# Designing a minibinder against Xenorhabdus PlcR

The binder covers a mostly helical surface of the Xenorhabdus transcription activator PlcR. This patch is rich in arginine and lysine, with exposed methionine, phenylalanine and tyrosine side chains among the charges. The 94-residue starting design meets it with three strands, a loop and a helix.

Target sequence: MNPQRLIAARKARGITQQQLGEALGENQQNADFAKMRIYRYERGIVVPPYDIVCELAEILDIPECYLYIKDDLFAEQVLILYKNKELRESLLTLLTDKISKIEQYEQIFNTIKNTLSQLK

Starting binder: MSEEELLERLKKRAELLVKEFKKIDKEKRIVEIAIKKFEDPYGDEKRETYAVEVKYKDKDGFDDYAYFDYDYYIDLSDEKFVEKAVKEMKELLQ

This is the structural model for those sequences.
């Protein structure tokens, strides 16, 4: 897990280590433990198990993979797509249109090829 | 080691950190240094963990916390503990 991305995502949400630690769905009887738990994750001292990573991602409104992708540029691109429903839908529409055009060109090409083959 | 001996060593480590952190905290963003006791919620037996807690303002004005956990650093001499803690605190204050 990339601790720097955990820090960045928490601060982007404007929440404290205590707020994040308390939100993890465990009954925290000690607010100081909640803070220390998040600190340990953010410094890479303890790697959270998968279930905790999923809870963190849900609370922070990020995809789980954002915390793991090695390439910083790709991680930020994934985050942008995750957070922007309109952009995702626009890209899917564009891709669908392009695929449909490719299929149309393939049909035309096959028709020409078959016609030329028959002239021989 | 008894709890009394542990707390005495942690108190000494906290005092050393206060002294050394004053040297590196030029913008006076460190707000508080305290010894904190944490109860581990796991298992049949209560497990107590202790740390030096440092409350500070990050470069963006956020309240953040650092923990220099006694158990995590138990095998270090006080000198090496202070060296690592100062290095970490410098990074956090950047």
């Amino acid at each position: 897990m990339n601790p720097q991305r955990l820090i960045a995502a928490r601060k982007a949400r404007g929440i404290t280590q205590q707020q994040l630690g308390e939100a993890l769905g465990e009954n925290q009887q000690n607010a100081d433990f909640a803070k220390m738990r998040i600190y340990r994750y953010e410094r890479g001292i303890v790697v959270p198990p998968y279930d905790i990573v999923c809870e963190l991602a849900e609370i922070l409104d990020i995809p789980e993979c954002y915390l793991y992708i090695k390439d910083d540029l790709f991680a930020e691109q994934v985050l942008i797509l995750y957070k922007n429903k309109e952009l995702r839908e626009s890209l899917l529409t564009l891709l669908t249109d392009k695929i449909s055009k490719i299929e149309q060109y393939e049909q035309i090409f096959n028709t020409i090829k078959n016609t030329l083959s028959q002239l021989k | 080691m008894s709890e009394e001996e542990l707390l005495e060593r942690l108190k000494k480590r906290a005092e050393l950190l206060v002294k050394e952190f004053k040297k590196i905290d030029k913008e006076k963003r460190i707000v508080e240094i305290a010894i904190k006791k944490f109860e581990d919620p796991y298992g049949d037996e209560k497990r107590e963990t202790y740390a030096v807690e440092v409350k500070y303002k990050d470069k963006d004005g956020f309240d953040d916390y650092a923990y220099f956990d006694y158990d995590y650093y138990i095998d270090l001499s006080d000198e090496k503990f202070v060296e690592k803690a100062v290095k970490e605190m410098k990074e956090l204050l950047q």

All structures and binding effects described here are computed, not measured. Substitutions are always in the binder, and each candidate is built on and compared with the reference, the best design so far.

## 1. E53N

With E53N, predicted binding is weaker than for the starting design. Binder Glu53, on strand 2, forms a salt bridge with target Lys35 while sitting near the like-charged target Asp32. The asparagine variant cannot be placed reliably on the target, which suggests that the attraction is worth more than the repulsion costs.

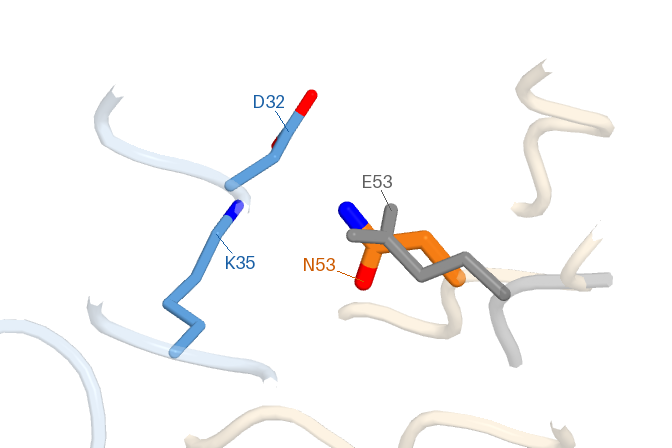
E53N beside target Asp32 and Lys35, with the old side chain gray, the new one orange and target residues blue. Dashes in these pictures mark polar contacts in a single prediction; the text goes by what most predictions agree on, which may be fewer bonds.

## 2. F38T and A66Y

Together, F38T and A66Y score level with the reference and are not kept. Binder Phe38 rests against target Asp32, Phe33 and Met36; threonine retains Met36 and hydrogen-bonds to target Arg40. Binder Tyr66 keeps alanine's contact with target Tyr39 and adds packing and a hydrogen bond to target Arg43.

The pose shifts, bringing binder Glu39 to target Phe33 and Arg40 but separating binder Pro41 from Phe33 and breaking binder Glu88's hydrogen bond to Tyr39. Gains and losses appear to cancel.

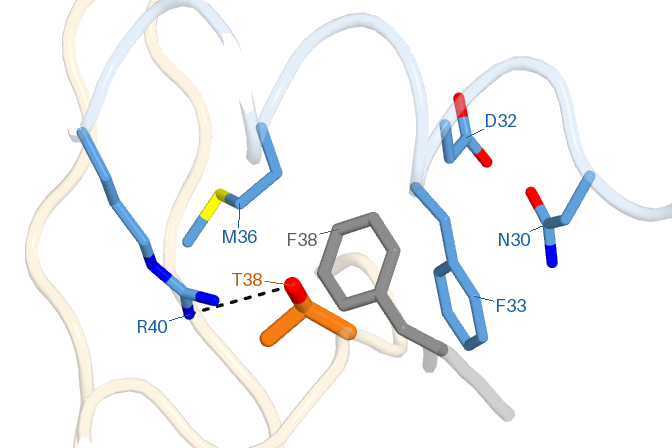
F38T with target Asp32, Phe33, Met36 and Arg40.

## 3. E53Y

E53Y scores below the reference. A bulky, neutral ring replaces the carboxylate that pairs with target Lys35, and no dependable complex emerges. As with asparagine, the missing charge is a plausible cause.

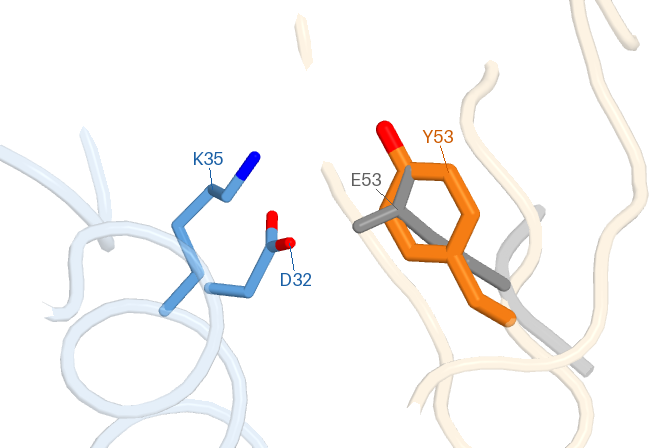
E53Y near target Asp32 and Lys35.

## 4. A51K and Y65L

The candidate with A51K and Y65L is less likely to bind, by the model. Binder Ala51 only grazes target Met36, while binder Tyr65 lies against target Lys35 and makes a backbone hydrogen bond to target Gln17. The new arrangement is uncertain. Lysine may suit this positive surface poorly, or leucine may pack less well than the ring.

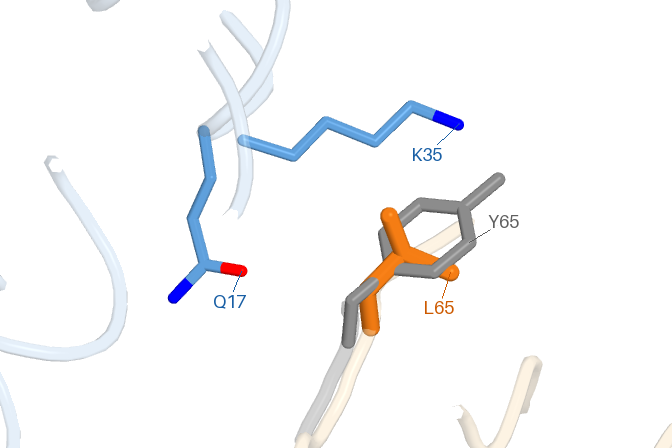
Y65L with target Gln17 and Lys35.

## 5. E53L and Y67K

Combining E53L with Y67K weakens predicted binding. The binder gives up both its charged partner for target Lys35 and the strand 3 ring that covers target Lys35, Met36 and Tyr39. The model settles on no clear pose, and either loss could be responsible.

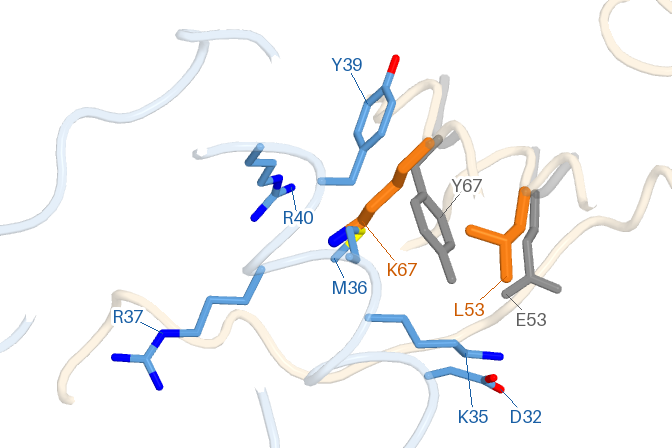
Y67K and E53L laid onto the earlier design's pose, with target Asp32, Lys35, Met36 and Tyr39.

## 6. D40E

Predicted binding is stronger with D40E, and this candidate becomes the reference. Binder Asp40, on strand 1, has no lasting contact with the target. Glutamate packs against target Phe33 and forms a salt bridge with target Arg40, so the extra methylene seems to bring the same charge within reach.

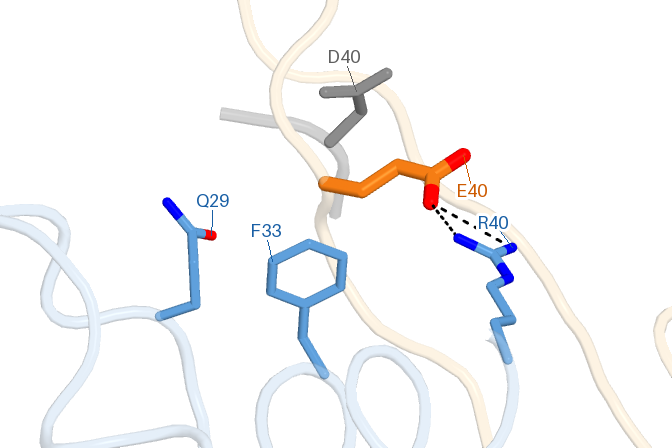
D40E with target Gln29, Phe33 and Arg40.

## 7. A66V

A66V scores far below the reference. Binder Ala66 sits against target Tyr39, and the valine variant has no trustworthy placement. Size alone is an unlikely explanation, since tyrosine is tolerated here alongside F38T, in a shifted pose. Valine's branching close to the backbone may be harder to accommodate.

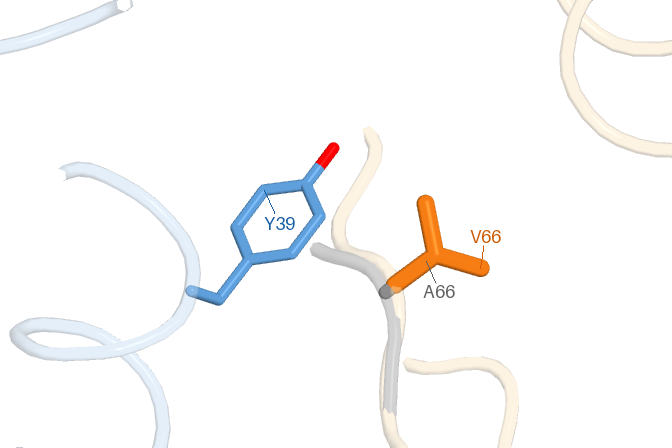
A66V beside target Tyr39.

## 8. Y72K

Y72K leaves predicted binding about the same and is not adopted. Binder Tyr72, in a loop, leans on target Ile45, which lysine only brushes. That packing appears to contribute little.

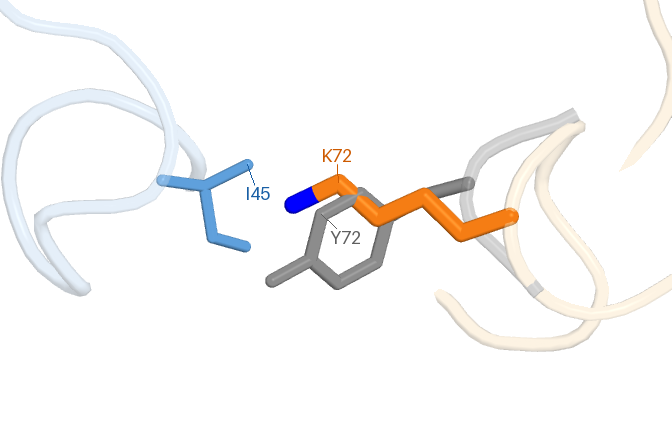
Y72K beside target Ile45.

## 9. E91Y

The E91Y candidate scores on a par with the reference, which stays. Binder Glu91, on helix 2, forms a salt bridge with target Arg43. Tyrosine instead packs against that arginine and hydrogen-bonds to target Gln4, apparently an even trade.

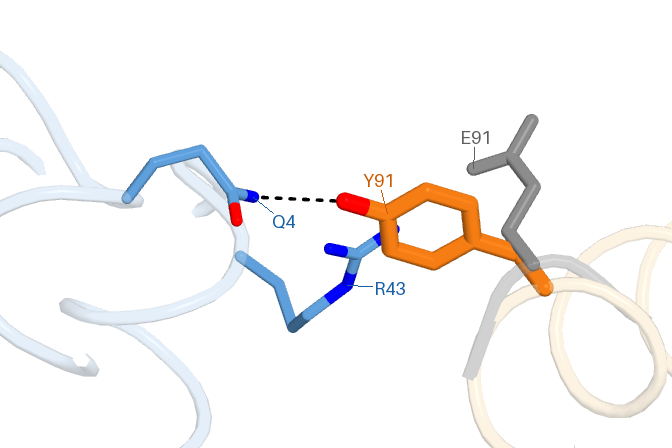
E91Y with target Gln4 and Arg43.

## 10. E40L and E88W

With E40L and E88W, predicted binding is much weaker. In the reference, binder Glu40 pairs with target Arg40, and binder Glu88 pairs with target Arg43 while hydrogen-bonding to target Tyr39. Neither replacement can form a salt bridge, and the binder's position becomes uncertain. Lost charge pairing is a likely cause, though each substitution's share is unknown.

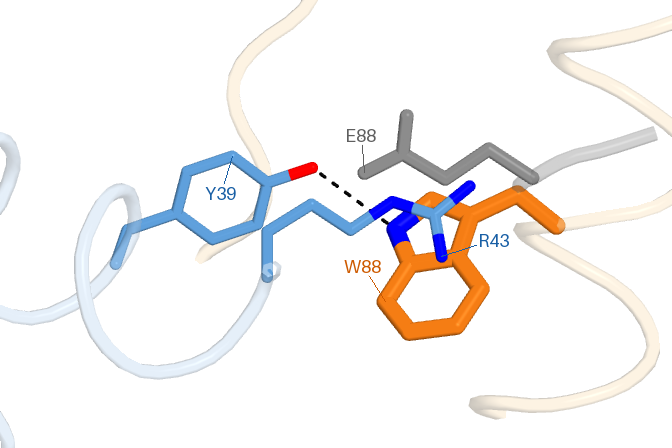
E88W with target Tyr39 and Arg43.

## 11. E39N

E39N makes no clear difference to predicted binding and is set aside. Both side chains at this strand 1 position merely skim target Asn30 and Phe33, so there is probably little to gain or lose.

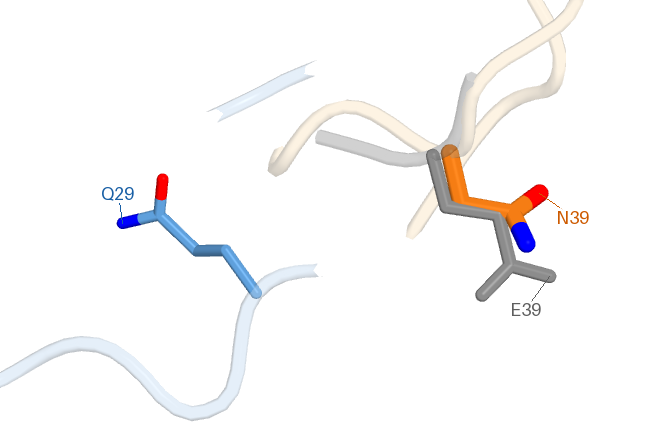
E39N near target Gln29.

## 12. K36N and E40D

By the model, K36N with E40D is far less likely to bind. The reference has salt bridges from binder Lys36 to target Asp32 and from binder Glu40 to target Arg40, whereas this candidate yields no reliable complex. E40D simply restores the starting residue, with which the binder does have a modelled pose, so losing the lysine probably adds to the damage.

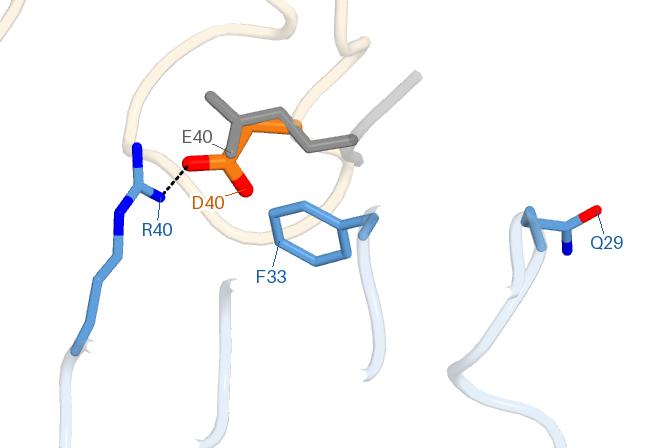
E40D with target Gln29, Phe33 and Arg40.

## 13. F62M and Y67F

F62M with Y67F scores above the reference, and both are carried forward. Binder Met62 lies against target Gly14 and Ile15, as phenylalanine does. Binder Phe67 keeps tyrosine's packing with target Lys35, Met36 and Tyr39, so the hydroxyl seems dispensable. These unchanged contacts do not explain the gain, and neither substitution can be credited alone.

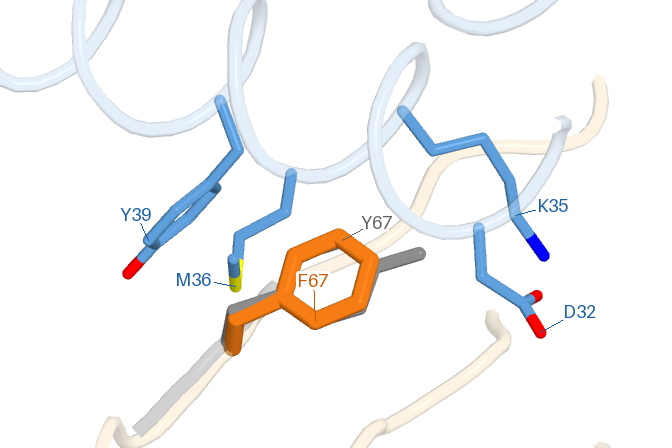
Y67F with target Asp32, Lys35, Met36 and Tyr39.

## 14. M62D and D63Q

Predicted binding weakens with M62D and D63Q. Binder Asp62 loses methionine's hold on target Gly14 and Ile15, while binder position 63 stays in marginal contact with target Thr16. A short, charged side chain probably covers this target loop poorly, although D63Q may also contribute.

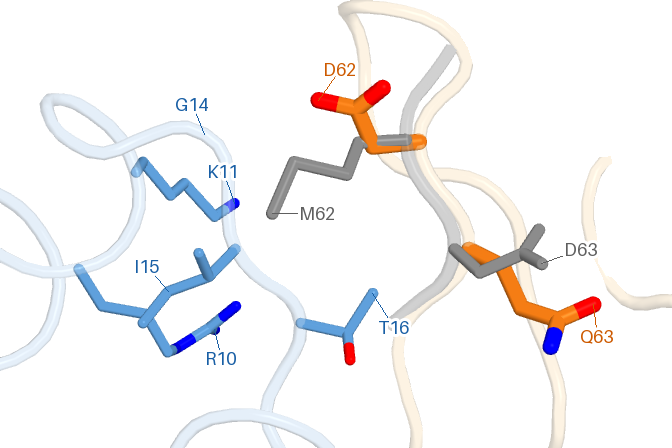
M62D and D63Q near target Gly14, Ile15 and Thr16.

## 15. D69E

D69E makes the design more likely to bind, by the model, and joins the reference. Binder Glu69, on strand 3, preserves aspartate's salt bridge with target Arg40 and adds packing against target Met36, which binder Thr49 now also contacts. The longer side chain seems to cover nonpolar surface without sacrificing the charge pair.

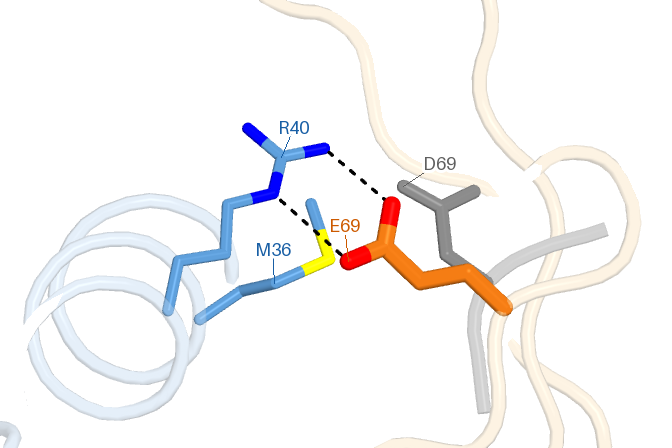
D69E with target Met36 and Arg40.

## 16. K36R

K36R scores much like the reference, so lysine stays. Both side chains form a salt bridge with target Asp32 and lie near the like-charged target Lys35. Either positive residue appears to serve.

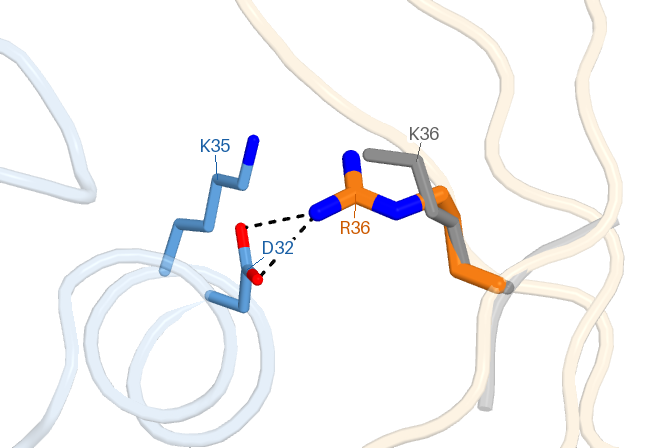
K36R with target Asp32 and Lys35.

## 17. D64E and Y72R

The pair D64E and Y72R strengthens predicted binding and gives a new reference. Binder Asp64 pairs with target Arg10 and Lys11; glutamate keeps only Arg10 and approaches the like-charged target Glu42. Binder Arg72 rests on target Ile45, as tyrosine does. The contacts offer no evident reason for the gain, and neither substitution is tested alone.

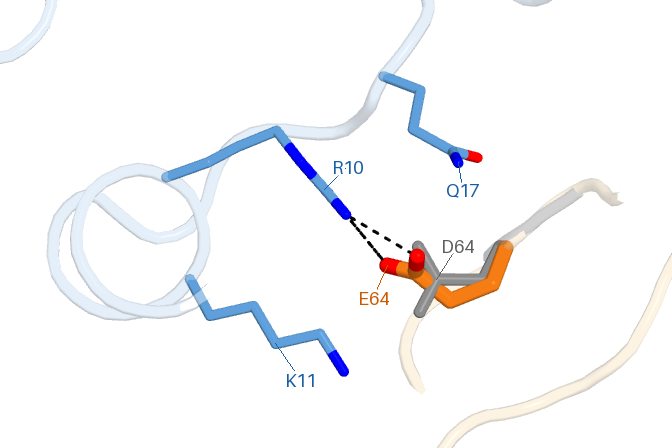
D64E with target Arg10, Lys11 and Gln17.

## 18. F38Y and E88K

The candidate carrying F38Y and E88K scores below the reference. Binder Tyr38 retains the packing against target Asp32 and Met36. Binder Lys88, however, loses glutamate's salt bridge to target Arg43 and hydrogen bond to target Tyr39. Binder Glu91 also parts from Arg43, and binder Arg72 from target Ile45. Charge reversal beside the arginine is the likelier cause, though it is not isolated.

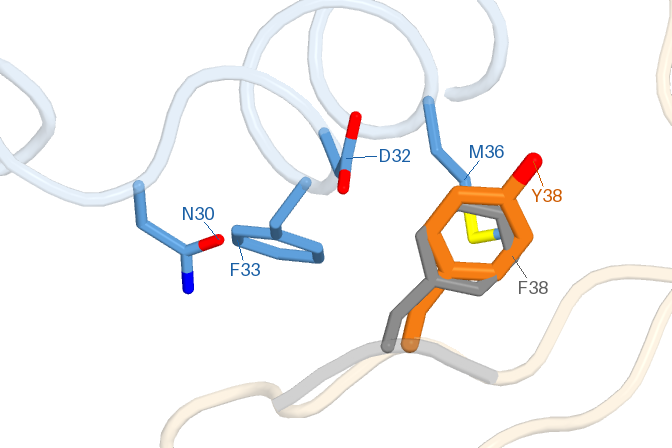
F38Y with target Asn30, Asp32, Phe33 and Met36.

## 19. E15K and V18A

With E15K and V18A, predicted binding is essentially unchanged, and neither is kept. Both positions lie on binder helix 1 and make no persistent target contact before or after, which fits the outcome.

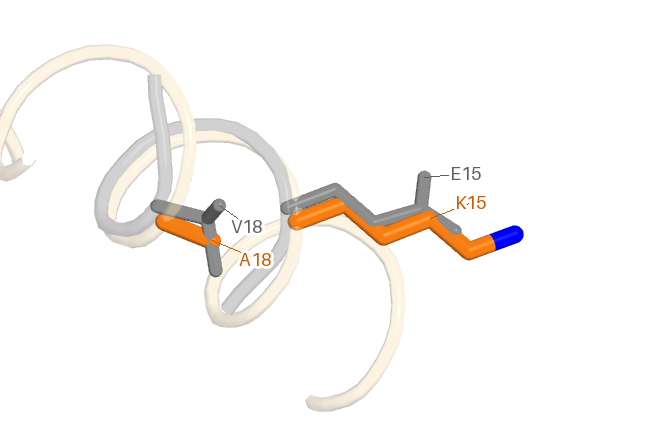
E15K and V18A, with no target residue close enough to draw.

## The final design

The best design is candidate 17, which carries D40E, F62M, D64E, Y67F, D69E and Y72R. Its predicted binding is much stronger than that of the starting design, and its interface is modelled with confidence.

Final binder: MSEEELLERLKKRAELLVKEFKKIDKEKRIVEIAIKKFEEPYGDEKRETYAVEVKYKDKDGMDEYAFFEYDRYIDLSDEKFVEKAVKEMKELLQ

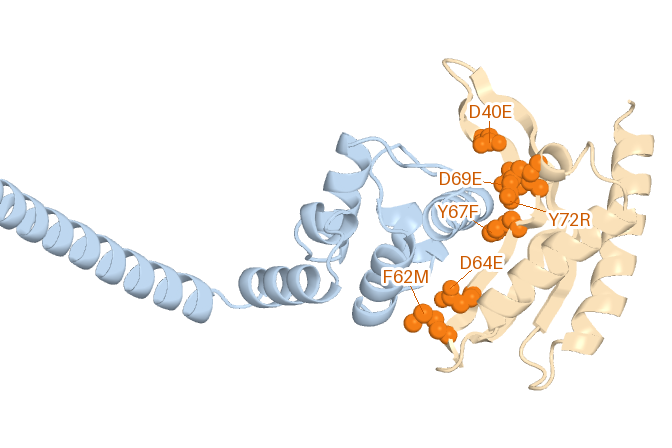
The final complex, with the target pale blue, the binder pale orange and side chains that differ from the start as orange spheres.

## What this target wants from a binder

The predictions favor acidic side chains that reach the target's basic ones. Binder Glu40 and Glu69 meet target Arg40, binder Glu53 meets target Lys35, binder Glu88 meets target Arg43, and binder Glu64 meets target Arg10. At binder positions 40 and 69, glutamate scores above aspartate, probably because its length adds reach and packing. Binder position 36 suits a positive residue, lysine or arginine, opposite target Asp32.

Among these charges, the favored designs supply nonpolar cover: binder Phe38 and Phe67 around target Met36, binder Ala66 against target Tyr39, and binder Met62 over target Gly14. Binder positions 39, 72 and 91 tolerate the replacements tried, as do the two sites on helix 1.

The predictions argue against neutral residues at binder position 53 and valine at 66. Less directly, since the evidence comes from paired substitutions, they also disfavor removing the binder's charges at 36, 40 or 88, placing charge at packing positions 62 or 67, and combining lysine at 51 with leucine at 65.